Antibody variants against aq_448

The target is the UPF0166 protein aq_448 from Aquifex aeolicus. Its site comprises two helical stretches and neighbouring loop and strand residues, many of them charged.

Target sequence: MKEVLMRIYSSKEENLEDYINKLFEGGIRGAVVLQGIAGFGKGREFHSEEIEVLSYELPVVIEVVEDREKLLNFLKENRETFKNCYITFERVKVWE

Starting antibody Fv, heavy and light chains: VH: QVQLVQSGAEVKKPGASVKVSCKASGYTFTNNLMHWVRQAPGQGLEWMGYIMTKKGRTKYNEKFKGKATMTSDTSASTAYMELSSLRSDDTAVYYCARGSWGRRYFDYWGQGTTVTVSS VL: DIVMTQSPSTLSASVGDRVTITCKASQSIVSYVAWYQQKPGKAPKLLISDASKLQSGVPSRFSGSGSGTEFTLTISSLQPDDFATYFCQQDYLPPLTFGQGTKLEIK

Predicted complex (target, then binder):
Amino acid sequence: MKEVLMRIYSSKEENLEDYINKLFEGGIRGAVVLQGIAGFGKGREFHSEEIEVLSYELPVVIEVVEDREKLLNFLKENRETFKNCYITFERVKVWE
Amino acid sequence: QVQLVQSGAEVKKPGASVKVSCKASGYTFTNNLMHWVRQAPGQGLEWMGYIMTKKGRTKYNEKFKGKATMTSDTSASTAYMELSSLRSDDTAVYYCARGSWGRRYFDYWGQGTTVTVSS
Amino acid sequence: DIVMTQSPSTLSASVGDRVTITCKASQSIVSYVAWYQQKPGKAPKLLISDASKLQSGVPSRFSGSGSGTEFTLTISSLQPDDFATYFCQQDYLPPLTFGQGTKLEIK
């Protein structure tokens, strides 16, 4: 059993609701959206909450803790949805 | 109290189609997936697919693609499943079942709709 | 597709007996298993989710265990109301699949 923390790096653009809905449909245990206050991604521009208040370009990170193979299958089934996202995995242990 | 009430039994000839309804109450219809499960006489349970009622998006078990069409009417809190080109081996009880929140096991089930296909 | 294989297919037991039904998955499904009870002419009823999580309103004599590929449903002291068919179901990967069922008959 290999539990991983998956992070989906994206922006606070119009796709966020679709990402969450897709995760829900896939039977993913849960997801948390974290609002970044500064970062760069799309177009390699620097974005900061202090510089661009209310900017829709500010980064978001979707965090999911789930079984590794389940997540890999989920991403494969939803390749078109997530193909432009930067996605990382790291192993975690879940307190029970 | 969560309740799923399905339409009544149907008797059809081979080649016909049938549309089964599932009216939901006691919860927010768009918060959960609605699944369909069949049970042939004396047989086990087979998952047919789901509809994501919020958006109308569907996912079918490959076995039932082209056979089943799942739709919903959010204003009526009702899910539908249509079976086309019926054959005698489509004779079964068809259940709607609510997917648990964020998961795909079924916490509430309709009473079942018996579809009989005979020549 | 993930095949769920139940054993036994039919189980006869007396009131008060401890009974165990086993479900084996064709690959690891971690703990993504639910158990259902179905009485004749009725819809299935959810008993257990996540291999061992007892559902609200289900008697405590029911319990589930297992992880990976092997899972069990146990009734610690069989009651007359427990005469039914029992199914396991995996919700790990689509297509969602059920075991073939175990008919529990009271002897």

Numbering runs sequentially along each chain. Antibody residues are marked heavy or light, and all others belong to the target. Each trial makes one mutation in the parent, the best design so far. All structures and binding effects here are computed and would need confirming by experiment.

1. Problem: Is threonine in place of light Leu93 expected to enhance or reduce affinity? Solution: It is expected to reduce it. In the parent, this CDR-L3 leucine rests against Asn73 on a target helix. The variant cannot be placed reliably on the target, so contacts do not explain the loss. Leucine stays.

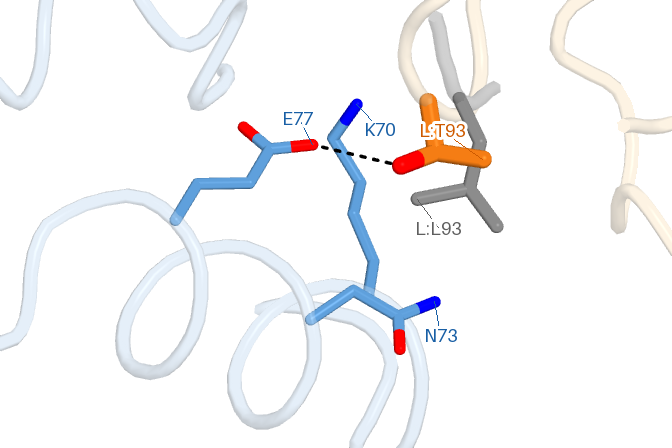
Threonine in place of light Leu93, near Lys70, Asn73 and Glu77, with the old side chain gray, the new one orange and target residues blue. Dashes in these pictures mark polar contacts in a single prediction; the text counts only contacts that most of the models share.

2. Problem: Could you tell me whether threonine in place of heavy Arg104 improves affinity? Solution: No, predicted affinity is steady. This CDR-H3 arginine hydrogen-bonds to the backbone of Glu25 and Gly26 and lies along Gly26 and Gly27, but sits near the positive Lys70. Threonine only grazes Glu25, and some contacts elsewhere lapse. Relief from repulsion may offset those losses. The parent is unchanged.

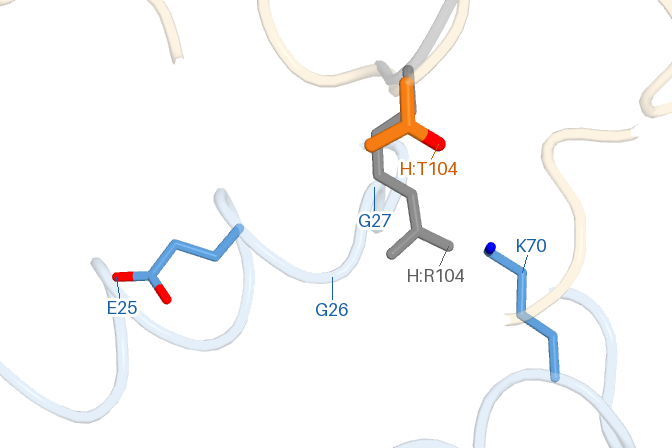
Threonine in place of heavy Arg104, with Glu25, Gly26, Gly27 and Lys70.

3. Problem: Is asparagine in place of heavy Lys55 an upgrade? Solution: Yes, a predicted upgrade. The CDR-H2 lysine merely brushes Glu17 and Asn21, and asparagine is just as loosely engaged with Asn21 and Glu25. Heavy Tyr50 now settles against Glu25, so the benefit may be indirect, though the contacts explain little. Asparagine is carried forward.

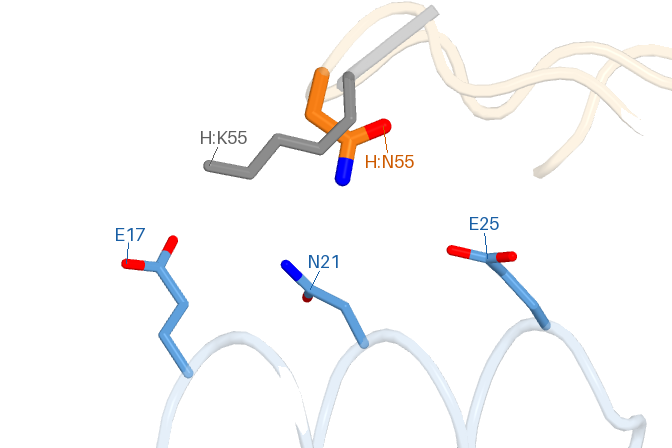
Asparagine in place of heavy Lys55, with Glu17, Asn21 and Glu25.

4. Problem: Before we order aspartate in place of light Ser31, does it hurt binding? Solution: No, it is predicted to help. Serine in CDR-L1 scarcely reaches Arg29 in a target loop, whereas aspartate forms a salt bridge with it. Light Asp50 gains a bridge to the same arginine, suggesting that the acids together hold its positive side chain in position. Aspartate joins the parent.

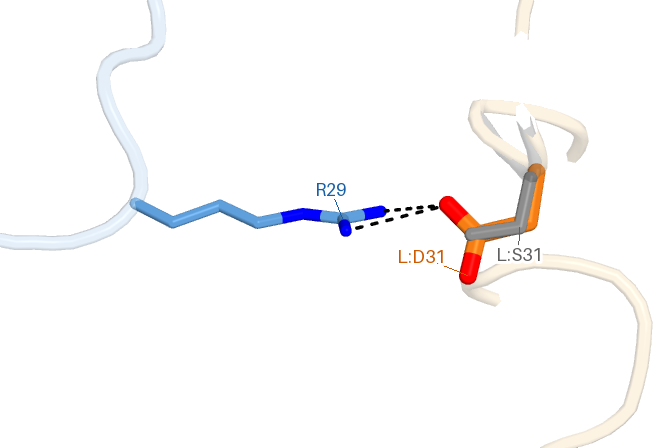
Aspartate in place of light Ser31, with Arg29.

5. Problem: Should we expect aspartate in place of light Tyr32 to raise or lower affinity? Solution: We should expect lower affinity. The CDR-L1 tyrosine hydrogen-bonds to Arg29 and Glu66 and lies against Arg29 and Lys70. Aspartate makes salt bridges with Arg29 and Lys70 instead, while heavy Lys54 loses its bridge to Glu17. The ring's snug fit and hydrogen bonds are probably worth more than the new charge pairing. Tyrosine stays.

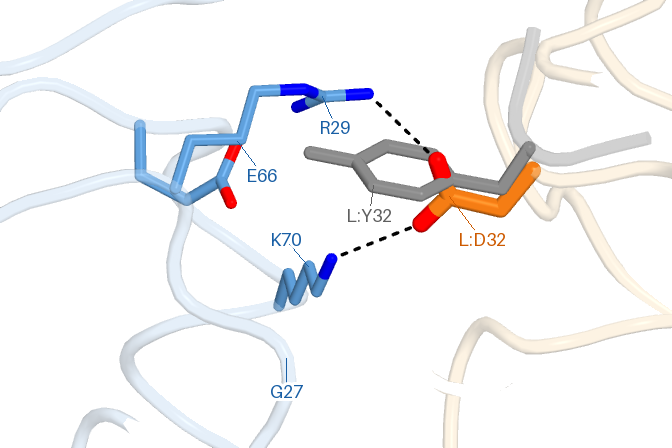
Aspartate in place of light Tyr32, with Gly27, Arg29, Glu66 and Lys70.

6. Problem: Can anyone say whether threonine in place of light Asp50 improves affinity? Solution: No, computed affinity drops. The CDR-L2 aspartate forms a salt bridge with Arg29, while threonine finds no lasting partner. Light Tyr32 also stops leaning on Arg29, and light Tyr92 loses a hydrogen bond to the Lys70 backbone. The acid, which is retained, may help organise this whole patch.

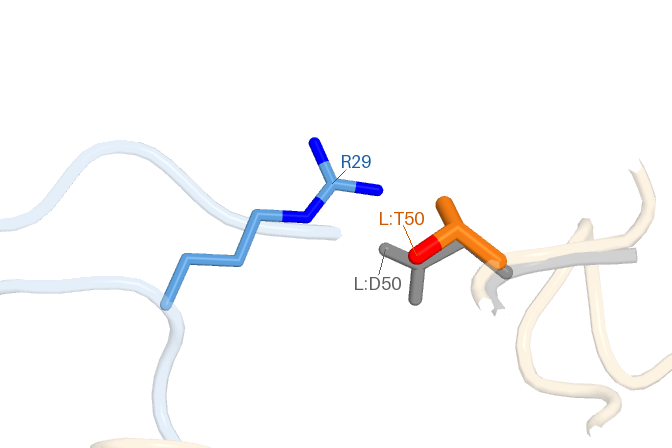
Threonine in place of light Asp50, with Arg29.

7. Problem: Is aspartate in place of heavy Lys54 an upgrade? Solution: No, a large predicted downgrade. This CDR-H2 lysine forms a salt bridge with Glu17. Reversing the charge would plausibly turn attraction into repulsion, but the variant yields no trustworthy bound structure in which to check. The parent keeps lysine.

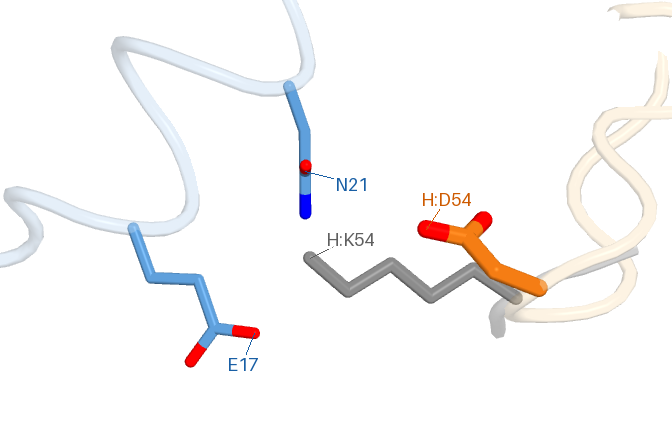
Aspartate in place of heavy Lys54, with Glu17 and Asn21.

8. Problem: Before tyrosine in place of heavy Met52 goes on the order sheet, does it harm binding? Solution: No, modelled binding improves. Methionine in CDR-H2 sits against Asn21 and Glu25. Tyrosine keeps that footing and also reaches Phe24, so its broad ring probably covers this helix face more fully. The variant becomes the parent.

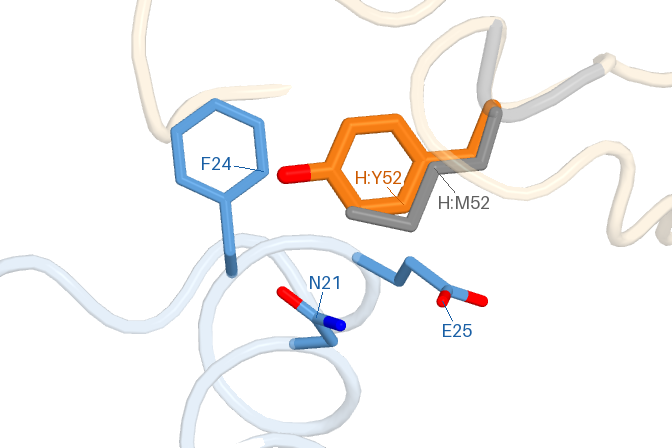
Tyrosine in place of heavy Met52, with Asn21, Phe24 and Glu25.

9. Problem: Is asparagine in place of heavy Tyr50 expected to enhance or reduce affinity? Solution: It is expected to do neither. The CDR-H2 tyrosine touches Glu25 and hydrogen-bonds to it, whereas the shorter asparagine makes no persistent contact. Heavy Leu33 loses Phe24, and heavy Arg104 its bond to the Glu25 backbone, but heavy Asn55 gains a hydrogen bond to Glu25, perhaps compensating. Tyrosine remains.

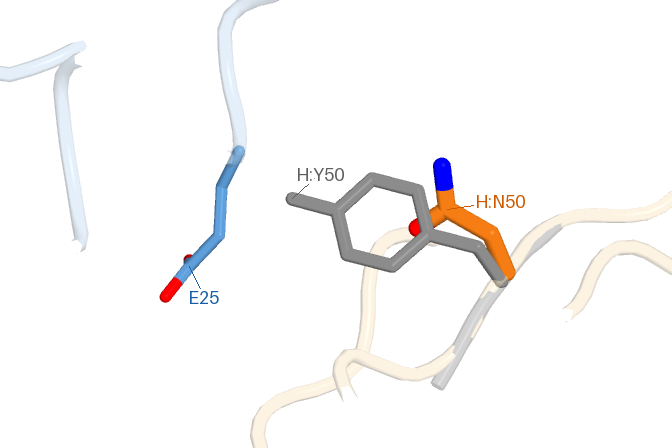
Asparagine in place of heavy Tyr50, with Glu25.

10. Problem: Would you tell me whether histidine in place of heavy Arg104 improves affinity? Solution: Yes, predicted affinity improves. Histidine still lies along Gly26 and Gly27, and hydrogen-bonds to the backbone of Glu25 and Gly27. Being mostly uncharged, it likely avoids arginine's repulsion from Lys70 while keeping the loop contact that threonine gives up. Nearby, heavy Asn55 bonds to Glu25, and heavy Tyr50 shifts its bond to that residue's backbone. Histidine is carried forward.

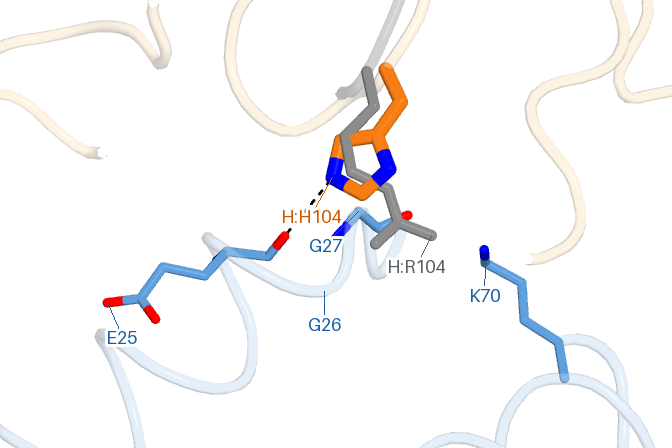
Histidine in place of heavy Arg104, with Glu25, Gly26, Gly27 and Lys70.

11. Problem: Is tyrosine in place of light Asp31 an upgrade? Solution: No, the prediction is more of a sidegrade. The salt bridge to Arg29 becomes a hydrogen bond, so engaging that arginine may matter more here than carrying a charge. The backbone of light Asp91 gains a bond to Lys70, while light Val30 loses touch with Asp67. Aspartate stays.

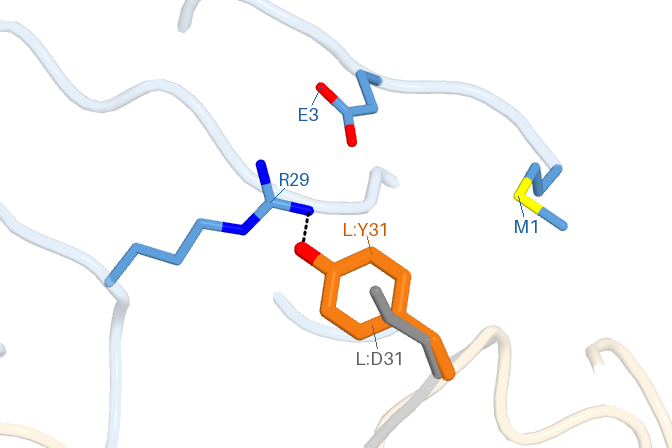
Tyrosine in place of light Asp31, with Met1, Glu3 and Arg29.

12. Problem: Before we order aspartate in place of light Leu93, does binding suffer? Solution: No, the computed effect is essentially neutral. Aspartate rests against Asn73 as leucine does and adds a hydrogen bond to it. Losses elsewhere, including the bond from heavy His104 to the Gly27 backbone, may cancel the gain. The parent is unchanged.

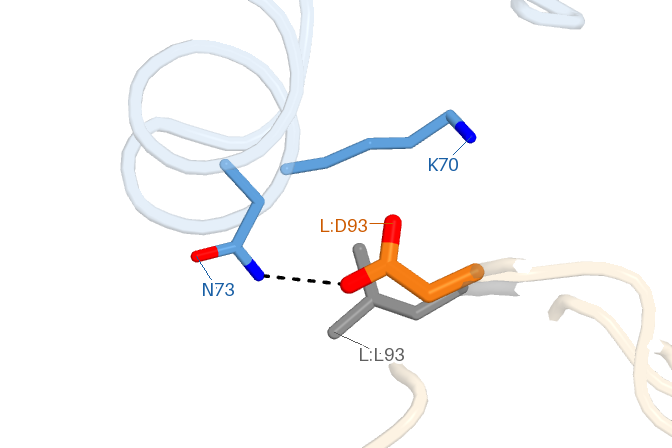
Aspartate in place of light Leu93, with Lys70 and Asn73.

13. Problem: Is glycine in place of heavy Trp101 expected to strengthen or weaken binding? Solution: It is expected to strengthen it slightly. The CDR-H3 tryptophan presses against Phe24, which glycine hardly reaches, but heavy Arg103 now lies against Arg29. Removing the bulky ring may let the loop settle differently, though the contacts leave the cause uncertain. Glycine joins the parent.

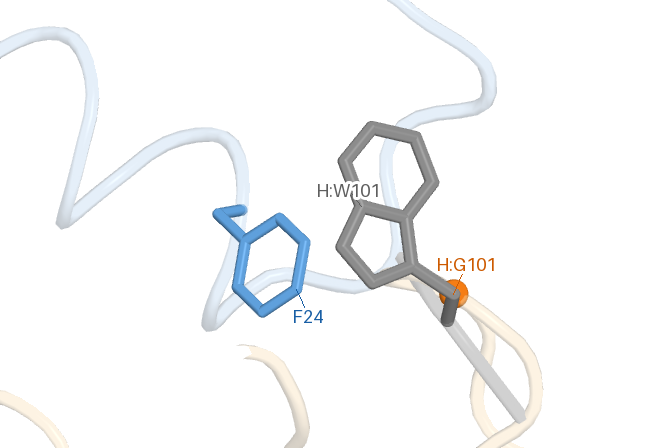
Glycine in place of heavy Trp101, with Phe24.

14. Problem: Could you say whether arginine in place of light Tyr92 improves affinity? Solution: No, modelled affinity holds about level. The CDR-L3 tyrosine hydrogen-bonds to Asp67 and nestles against Asp67 and Lys70. Arginine forms a salt bridge with Asp67, touches Glu69 and preserves the bond from its own backbone to Lys70. Light Tyr32 loses its hydrogen bond to Arg29, and the exchanges seem to balance. Tyrosine is retained.

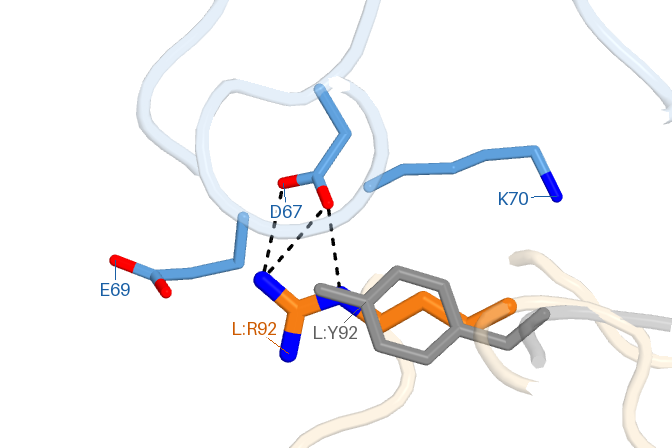
Arginine in place of light Tyr92, with Asp67, Glu69 and Lys70.

15. Problem: Is arginine in place of light Leu93 an upgrade? Solution: No, a predicted sidegrade. Arginine only skims Asn73, where leucine fits closely. Light Ser28 gains contact with Met1 and light Tyr92 bonds to the Lys70 backbone, which may make up the difference. Leucine stays.

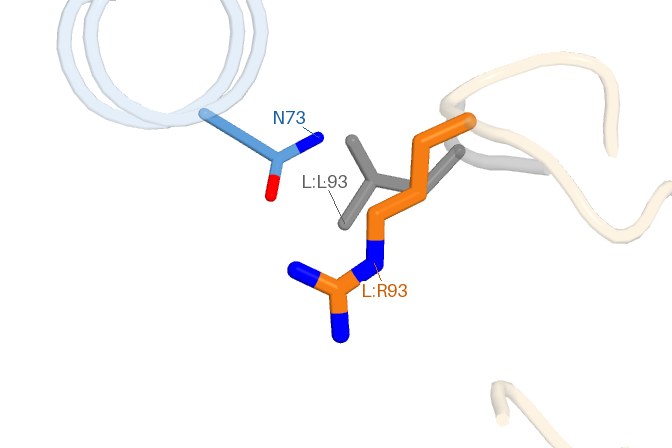
Arginine in place of light Leu93, with Asn73.

The best design is the variant from trial 13, carrying heavy Tyr52, Asn55, Gly101 and His104 together with light Asp31. Its predicted binding is far better than that of the starting design, and its interface is modelled with confidence.

Final sequence: VH: QVQLVQSGAEVKKPGASVKVSCKASGYTFTNNLMHWVRQAPGQGLEWMGYIYTKNGRTKYNEKFKGKATMTSDTSASTAYMELSSLRSDDTAVYYCARGSGGRHYFDYWGQGTTVTVSS VL: DIVMTQSPSTLSASVGDRVTITCKASQSIVDYVAWYQQKPGKAPKLLISDASKLQSGVPSRFSGSGSGTEFTLTISSLQPDDFATYFCQQDYLPPLTFGQGTKLEIK

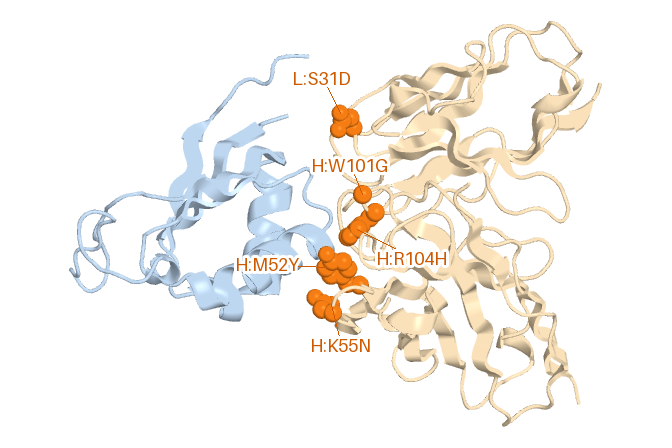
The final complex, with the target pale blue, the antibody pale orange and side chains that differ from the start as orange spheres.

What does this target want from a binder? Along the helix from Glu17 to Glu25, the predictions favor an aromatic ring at heavy 52, asparagine over lysine at heavy 55, and lysine at heavy 54, although that lysine ends up hydrogen-bonded to Asn21 instead of paired with Glu17. Heavy Arg57 forms salt bridges with Asp18 and Glu25, but no trial tests it. Beside Gly26 and Gly27, histidine is favored at heavy 104, apparently because it bonds to the backbone without repelling Lys70.

Around Arg29, the predictions favor an acid at light 50, tyrosine at light 32, and a side chain at light 31 that can bond to the arginine. Heavy 50 tolerates asparagine, light 92 tolerates arginine, and heavy 101 needs no large ring. Light 93 accepts leucine, aspartate or arginine. The mutations to avoid are threonine at light 50 or light 93, aspartate at light 32 and, above all, aspartate at heavy 54.